# Nanobody design review: a Salinicola DUF3253 protein

The target is a DUF3253 domain-containing protein from Salinicola.

Target sequence: MASSTDPATLRRAILALAEARGPAKTFCPSEVARQLDDDWRPLMAPIRACSRELIREGCLRVLQRGRTLSPDAPWHGAIRLQAPAHRDG

Starting nanobody, numbered sequentially rather than by an antibody scheme: QLQLVESGGGLVQPGGSLRLSCAASGFTFSSYAMAWVRQPHGKGLEYIATIFRSSSIKYYSDSVKGRFTISRDNAKNTLYLQMNSLKPEDTAMYYCARLNKYRPDSIDYKGQGTQVTVSS

Structure prediction before any mutation:
């Protein structure tokens, strides 16, 4: 039984960083990778893939040069991640 | 000789508080994401709180968010869990865990655990 199968550590790391930075700040996917390992570069592709899923779920936003990008479009070049806009209180 | 030693568990009434500690040794503590996981009797492991290499980056399961606070002191190689507003559903063995970055269903190392029992 895979009952101890936890959501991927990558998902938790992305969500934790998004929450810590808040909806007013952006962060680079490499910041997530570095929270897991000094040898962070192999984590970049998995983190980008997991980020697309989280964006589709409404849990994250992706930006490039100040513009919000679609999770379904190609992402060319460096991107920034951000927590979704906070709900009105 | 890698070790994680949990302490601070015990019997407490509903609504009470406990603070768990985990003393780590045998590895570079500050280089690892760490977690508290719990196992109610006869059930599987549940991740409840994760703290990443930066002491301010944290994740909580919905079952404990707002009630529990994870923290770490990298200078003392110690992980903490402050548990407030405890409920009978929080009764479990609590383990300090060092996380595996690439295998989501595995933990690199888990301590022996400390029992928390919330009961009238």
């Amino acid at each position: 039984m895979a009952s101890s199968t936890d959501p991927a550590t990558l998902r938790r790391a992305i969500l934790a960083l998004a929450e810590a930075r808040g909806p007013a700040k952006t962060f680079c996917p490499s910041e997530v990778a570095r929270q897991l390992d000094d040898d962070w570069r192999p984590l970049m592709a998995p983190i980008r893939a997991c980020s697309r899923e989280l964006i589709r779920e409404g849990c994250l936003r992706v930006l490039q040069r100040g513009r919000t990008l679609s999770p379904d479009a190609p992402w060319h070049g460096a991107i920034r991640l951000q927590a979704p806009a906070h709900r009105d209180g | 000789q890698l070790q994680l030693v949990e302490s601070g568990g015990g019997l407490v009434q509903p609504g009470g508080s406990l603070r768990l500690s985990c003393a780590a040794s045998g590895f570079t503590f500050s280089s690892y994401a760490m977690a508290w996981v719990r196992q109610p009797h006869g059930k599987g492991l549940e991740y409840i709180a994760t703290i990443f290499r930066s002491s301010s980056i944290k994740y909580y399961s919905d079952s404990v968010k707002g009630r529990f606070t994870i923290s770490r002191d990298n200078a003392k190689n110690t992980l903490y869990l402050q548990m407030n507003s405890l409920k009978p559903e929080d009764t479990a063995m609590y383990y300090c865990a060092r996380l595996n970055k690439y295998r989501p269903d595995s933990i690199d190392y888990k301590g022996q655990g400390t029992q928390v029992t919330v009961s009238s």

All structures and effects on binding described here are computed, not measured.

## 1. Position 52

Once glutamine is introduced in place of Phe52, the nanobody is predicted to become a weaker binder. Neither version docks reliably, so contacts cannot explain the difference. The starting design remains the incumbent.

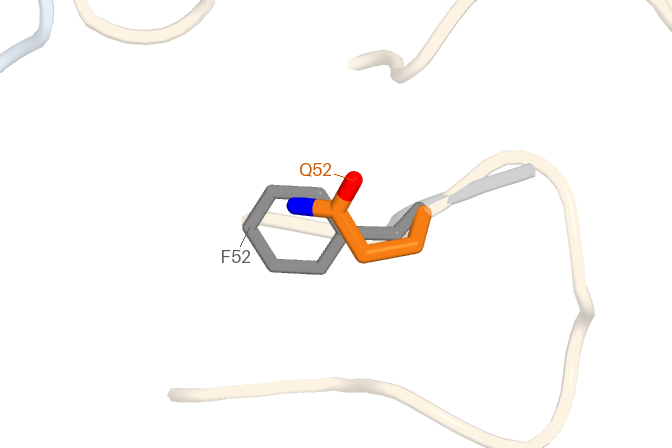
Glutamine (orange) in place of Phe52 (gray), with the old binder overlaid on the new pose and no target residue (blue elsewhere) near enough to draw. Here and below, any dashes link polar atoms that lie close in one sampled model; a bond that most other predictions lack is treated as absent in the text.

## 2. Position 101

Applied to the incumbent, serine in place of Lys101 disfavors predicted binding. The mutation removes a long, positive side chain, but the complex is too uncertain to identify a lost partner. Lys101 stays.

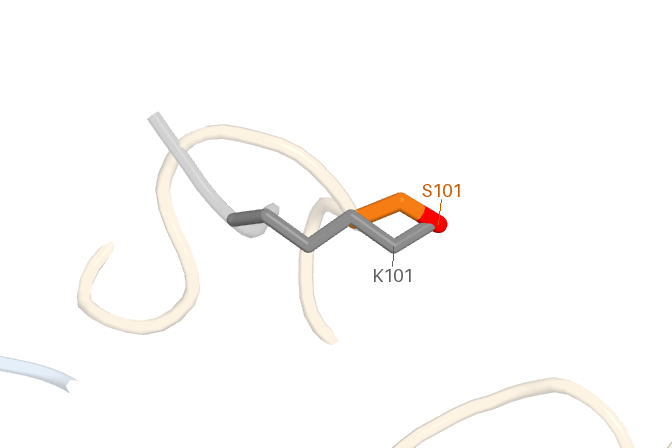
Serine in place of Lys101, with no target residue close enough to show.

## 3. Position 101

Proline in place of the binder's Lys101 is expected to lower affinity. Proline removes the charge and restricts the backbone, though without a dependable pose neither effect can be blamed. The mutant is dropped.

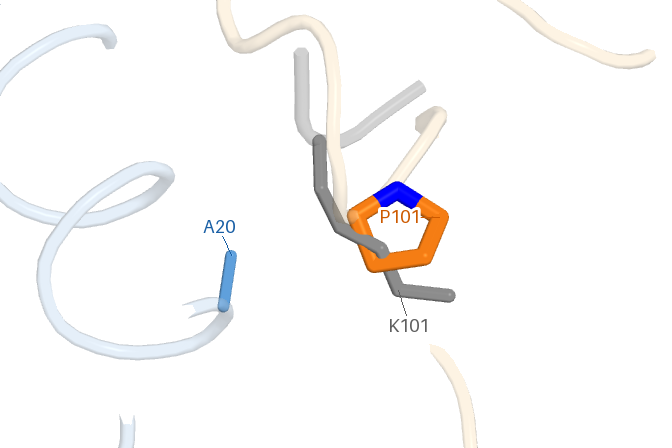
Proline in place of Lys101, with target Ala20.

## 4. Position 104

With isoleucine in place of Pro104, the nanobody is predicted to bind more loosely. Its placement on the target remains unresolved, leaving the loss unexplained, and Pro104 stays.

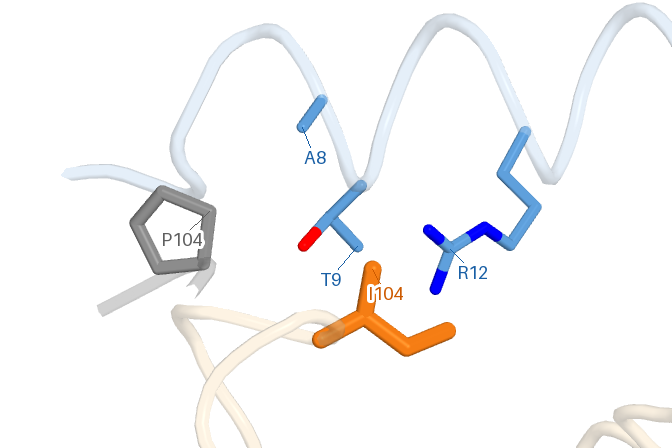
Isoleucine in place of Pro104, with target Ala8, Thr9 and Arg12.

## 5. Position 53

Once glycine stands in place of Arg53, predicted binding weakens. Glycine gives up a charged side chain and loosens the loop, but there are no trustworthy contacts to interpret. The incumbent is unchanged.

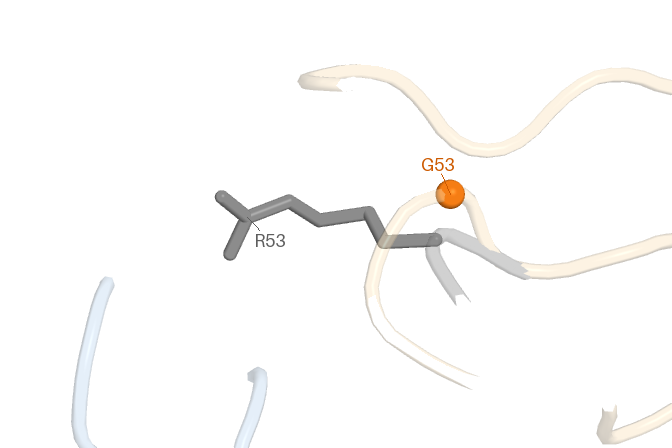
Glycine in place of Arg53, with no target residue within drawing range.

## 6. Position 57

Applied to the incumbent, valine in place of Ile57 favors predicted binding. A well-defined complex appears, with Val57 resting against the target's helical residues Ala16, Leu17 and Gln35. Valine keeps isoleucine's branched, nonpolar character with one carbon fewer, which suggests a hydrophobic patch with little spare room. This mutant becomes the incumbent.

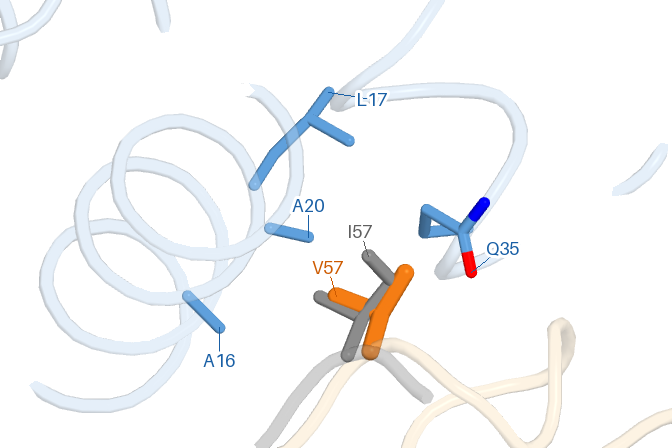
Valine in place of Ile57, with target Ala16, Leu17, Ala20 and Gln35.

## 7. Position 54

Valine in place of the binder's Ser54 is expected to lower affinity sharply. Ser54 hydrogen-bonds through its backbone to target Gln35, whereas the mutant has no reliable pose. Valine has the same backbone groups, so its branching may disturb the loop shape that presents them. Ser54 is retained.

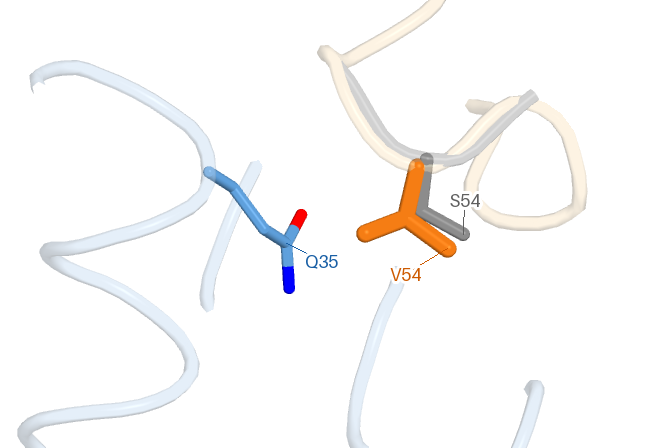
Valine in place of Ser54, with target Gln35.

## 8. Position 104

With leucine in place of Pro104, the nanobody is predicted to bind tighter. Proline lies against target Ala8; leucine instead contacts target Thr9 and hydrogen-bonds to it through the binder backbone, plausibly using the amide hydrogen that proline lacks.

The pose also shifts. Binder Tyr102 gains a backbone-to-backbone hydrogen bond with target Asp6, and binder Arg103 settles against the same residue. Binder Arg53 exchanges its backbone-to-backbone bond with target Gln35 for another backbone hydrogen bond to that residue and leaves target Leu36, while binder Tyr47 leaves target Arg12. Leu104 is carried forward.

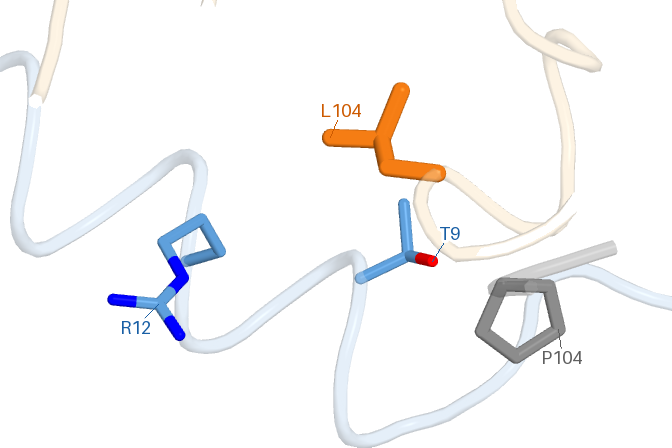
Leucine in place of Pro104, with target Thr9 and Arg12 and the old binder overlaid on the new pose.

## 9. Position 101

Once leucine is introduced in place of Lys101, the nanobody is predicted to become a much weaker binder. Lysine forms a salt bridge with target Asp37, which leucine cannot make, and the mutant no longer docks convincingly. The charge probably matters here, and Lys101 stays.

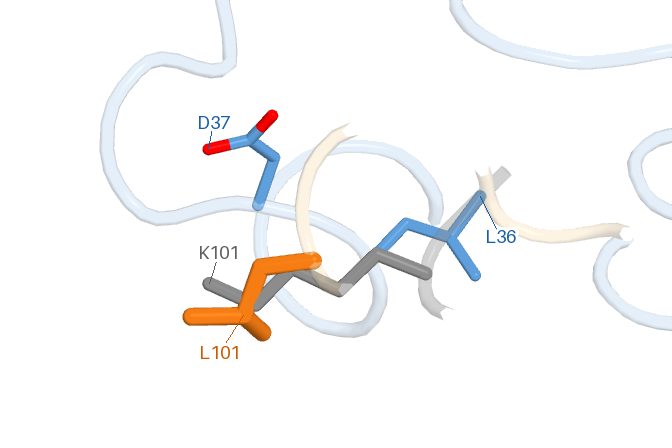
Leucine in place of Lys101, with target Leu36 and Asp37.

## 10. Positions 52 and 57

Applied together, leucine in place of Phe52 and isoleucine in place of Val57 strongly disfavor predicted binding. In the incumbent, Phe52 spans target Arg12, Ala13, Ala16, Gln35 and Leu36, beside the patch under binder Val57. The mutant's placement is uncertain. Losing the flat ring, crowding the neighboring patch or both could be responsible, and neither mutation is kept.

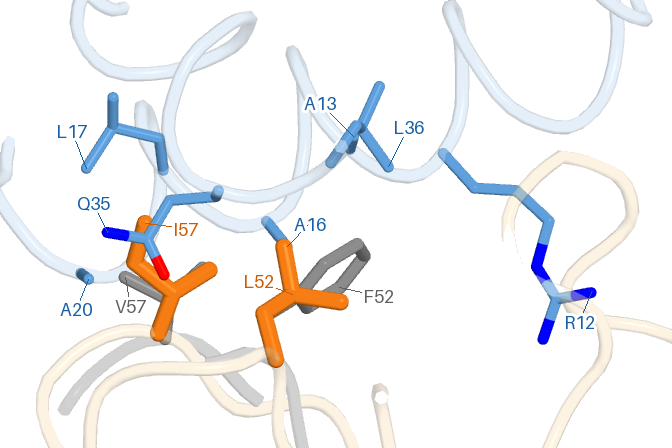
Leucine in place of Phe52 and isoleucine in place of Val57, with target residues including Ala13, Ala16, Leu17 and Gln35.

## 11. Position 57

Threonine in place of the binder's Val57 is expected to lower affinity greatly. Threonine has nearly valine's shape but would bring a hydroxyl to the patch formed by target Ala16, Leu17 and Gln35. The complex loses its definition, suggesting that this site needs nonpolar character as well as small size. Val57 stays.

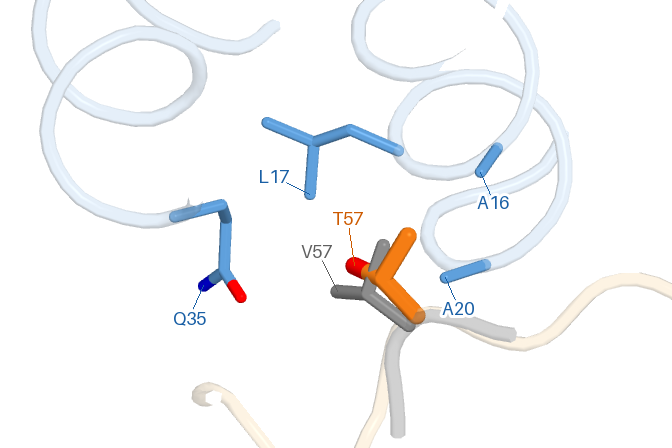
Threonine in place of Val57, overlaid on the earlier pose, with target Ala16, Leu17, Ala20 and Gln35.

## 12. Positions 33 and 103

With isoleucine in place of Ala33 and asparagine in place of Arg103, the nanobody is expected to bind much tighter. Ala33 has no consistent partner, while isoleucine reaches target Leu36. Asn103 stays against target Asp6 but gives up arginine's salt bridge to it.

Elsewhere, binder Asp105 gains a salt bridge with target Arg12, and binder Leu104 and Lys101 gain packing against target Arg12 and Asp37, respectively. Binder Phe52 loses contact with target Leu36. Better hydrophobic filling and less positive charge near Arg12 may both help, but neither mutation is tested alone. Both enter the incumbent.

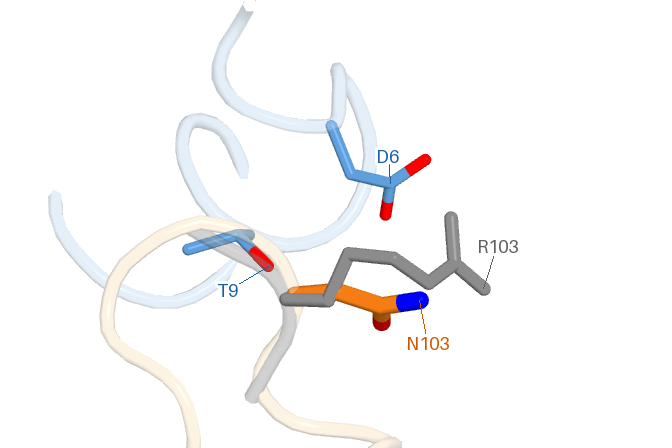
Asparagine in place of Arg103, with target Asp6 and Thr9.

## 13. Position 102

Once isoleucine stands in place of Tyr102, predicted binding becomes far weaker. The backbone-to-backbone hydrogen bond with target Asp6 survives, but contact with target Thr5 disappears. The aromatic ring appears to offer reach that isoleucine lacks, and Tyr102 is retained.

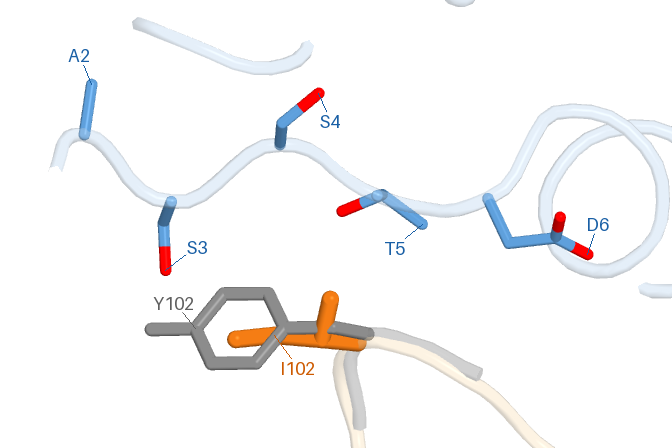
Isoleucine in place of Tyr102, with target Ala2 through Asp6.

## 14. Position 104

Applied to the incumbent, proline in place of Leu104 strongly disfavors predicted binding. Leucine lies against target Thr9 and Arg12 and makes a backbone hydrogen bond to Thr9; the reversion leaves no dependable pose. Proline's rigidity or missing amide hydrogen may be responsible. Isoleucine has that hydrogen yet loses in the starting design, so shape probably counts too. Leu104 stays.

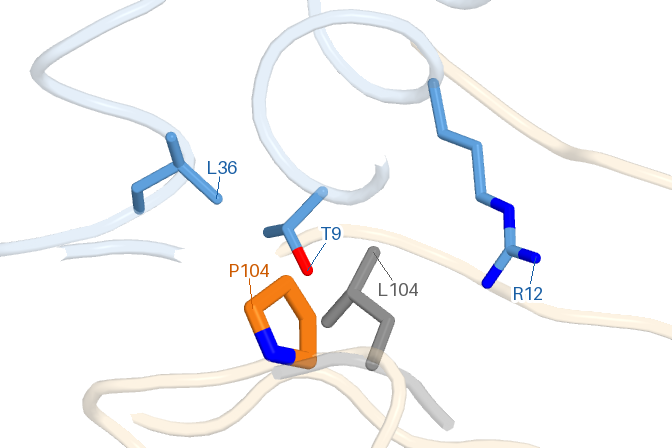
Proline in place of Leu104, overlaid on the earlier pose, with target Thr9, Arg12 and Leu36.

## 15. Positions 57 and 104

Isoleucine in place of the binder's Val57, together with proline in place of Leu104, is expected to lower affinity steeply. Docking becomes uncertain, leaving no clear counterpart to valine's packing around target Ala16 or leucine's bond to target Thr9. Proline alone causes a large loss, so isoleucine's share is unknown. Both reversions are discarded.

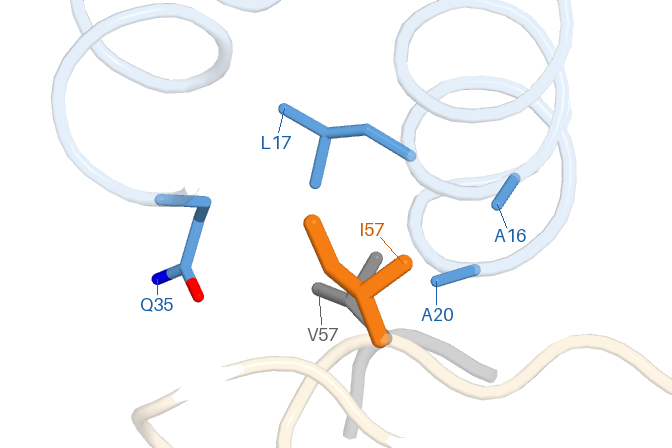
Isoleucine in place of Val57, with target Ala16, Leu17, Ala20 and Gln35.

## 16. Position 54

With arginine in place of Ser54, the nanobody is predicted to bind more loosely. Arginine keeps the backbone hydrogen bond to target Gln35 and adds packing there, but binder Leu104 loses contact with target Arg12. As with valine, extra bulk may be hard to accommodate. Ser54 stays.

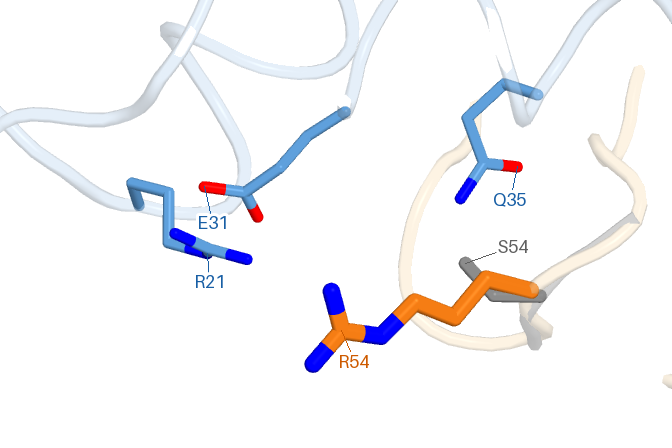
Arginine in place of Ser54, with target Arg21, Glu31 and Gln35.

## 17. Position 52

Once tyrosine is introduced in place of Phe52, the nanobody is predicted to become a far weaker binder. Phenylalanine sits against target Ala13, Ala16 and Gln35, while the mutant cannot be placed reliably. The added hydroxyl may clash or be buried without a partner on this largely nonpolar surface. Phe52 is retained.

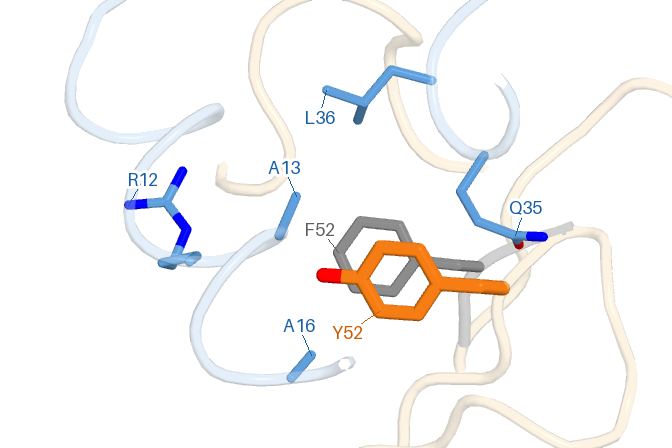
Tyrosine in place of Phe52, with target Arg12, Ala13, Ala16, Gln35 and Leu36.

## 18. Position 56

Applied to the incumbent, aspartate in place of Ser56 favors predicted binding. Serine only grazes target Ala20, and aspartate brushes both Ala20 and Arg21. No salt bridge appears, so attraction to the target's arginine is only a tentative explanation. Asp56 is carried forward.

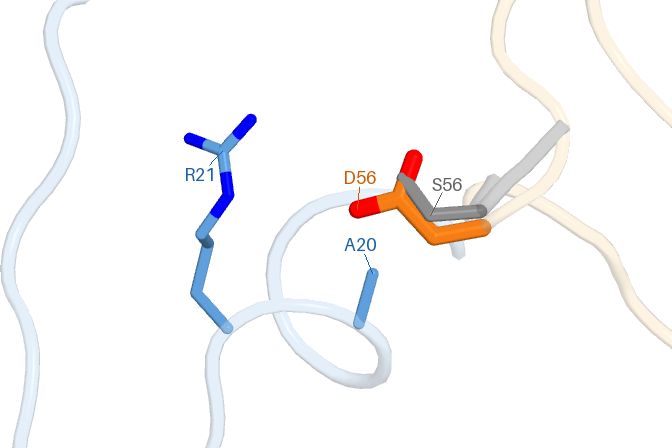
Aspartate in place of Ser56, with target Ala20 and Arg21.

## 19. Position 53

Histidine in place of the binder's Arg53 is expected to lower affinity severely. Arginine forms a salt bridge with target Asp38, hydrogen-bonds to the backbone of target Arg34, and engages target Gln35 through packing and a backbone hydrogen bond. Histidine, shorter and mostly neutral, probably cannot sustain this network, and no credible pose remains. Arg53 stays.

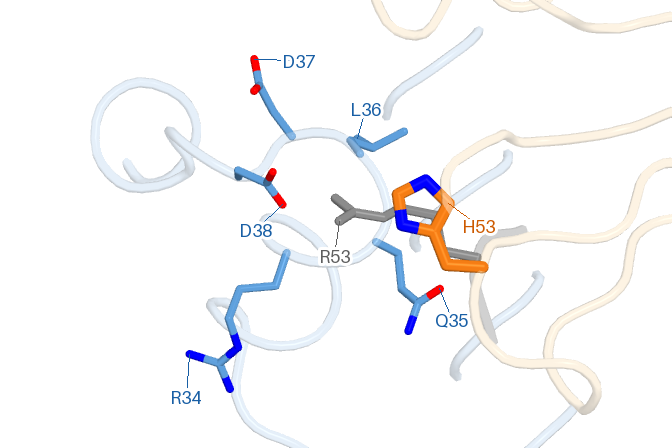
Histidine in place of Arg53, with target Arg34 through Asp38.

## The resulting design

The best design is mutant 18, which carries Ile33, Asp56, Val57, Asn103 and Leu104. Its interface is modelled confidently, and its predicted binding is far better than the starting nanobody's.

Final sequence: QLQLVESGGGLVQPGGSLRLSCAASGFTFSSYIMAWVRQPHGKGLEYIATIFRSSDVKYYSDSVKGRFTISRDNAKNTLYLQMNSLKPEDTAMYYCARLNKYNLDSIDYKGQGTQVTVSS

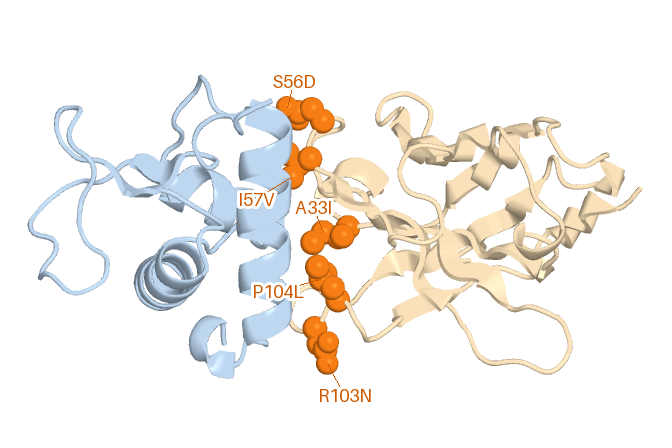
The final complex, with the target pale blue, the binder pale orange and side chains that differ from the start as orange spheres.

## What this target wants

The predictions favor closely fitted nonpolar side chains against the target's helices. Binder Phe52 covers target Ala13, Ala16, Gln35 and, in the final model, Leu36. Binder Val57 fits against target Ala16, Leu17 and Gln35. Binder Ile33 reaches target Leu36, although its benefit is seen only together with Asn103.

Around this core, they favor complementary charges: binder Arg53, Lys101 and Asp105 pair with target Asp38, Asp37 and Arg12, respectively, and binder Asp56 lies near target Arg21. The binder's backbone also carries the interface, bonding from positions 53 and 54 to target Gln35, from Tyr102 to target Asp6, and from Leu104 to target Thr9.

In the binder, the predictions argue against polar or nonaromatic replacements at 52, a larger or more polar side chain at 57, and bulk at 54. They also disfavor losing the positive charge at 53 or 101, trading the ring at 102 for isoleucine, and placing proline or isoleucine at 104.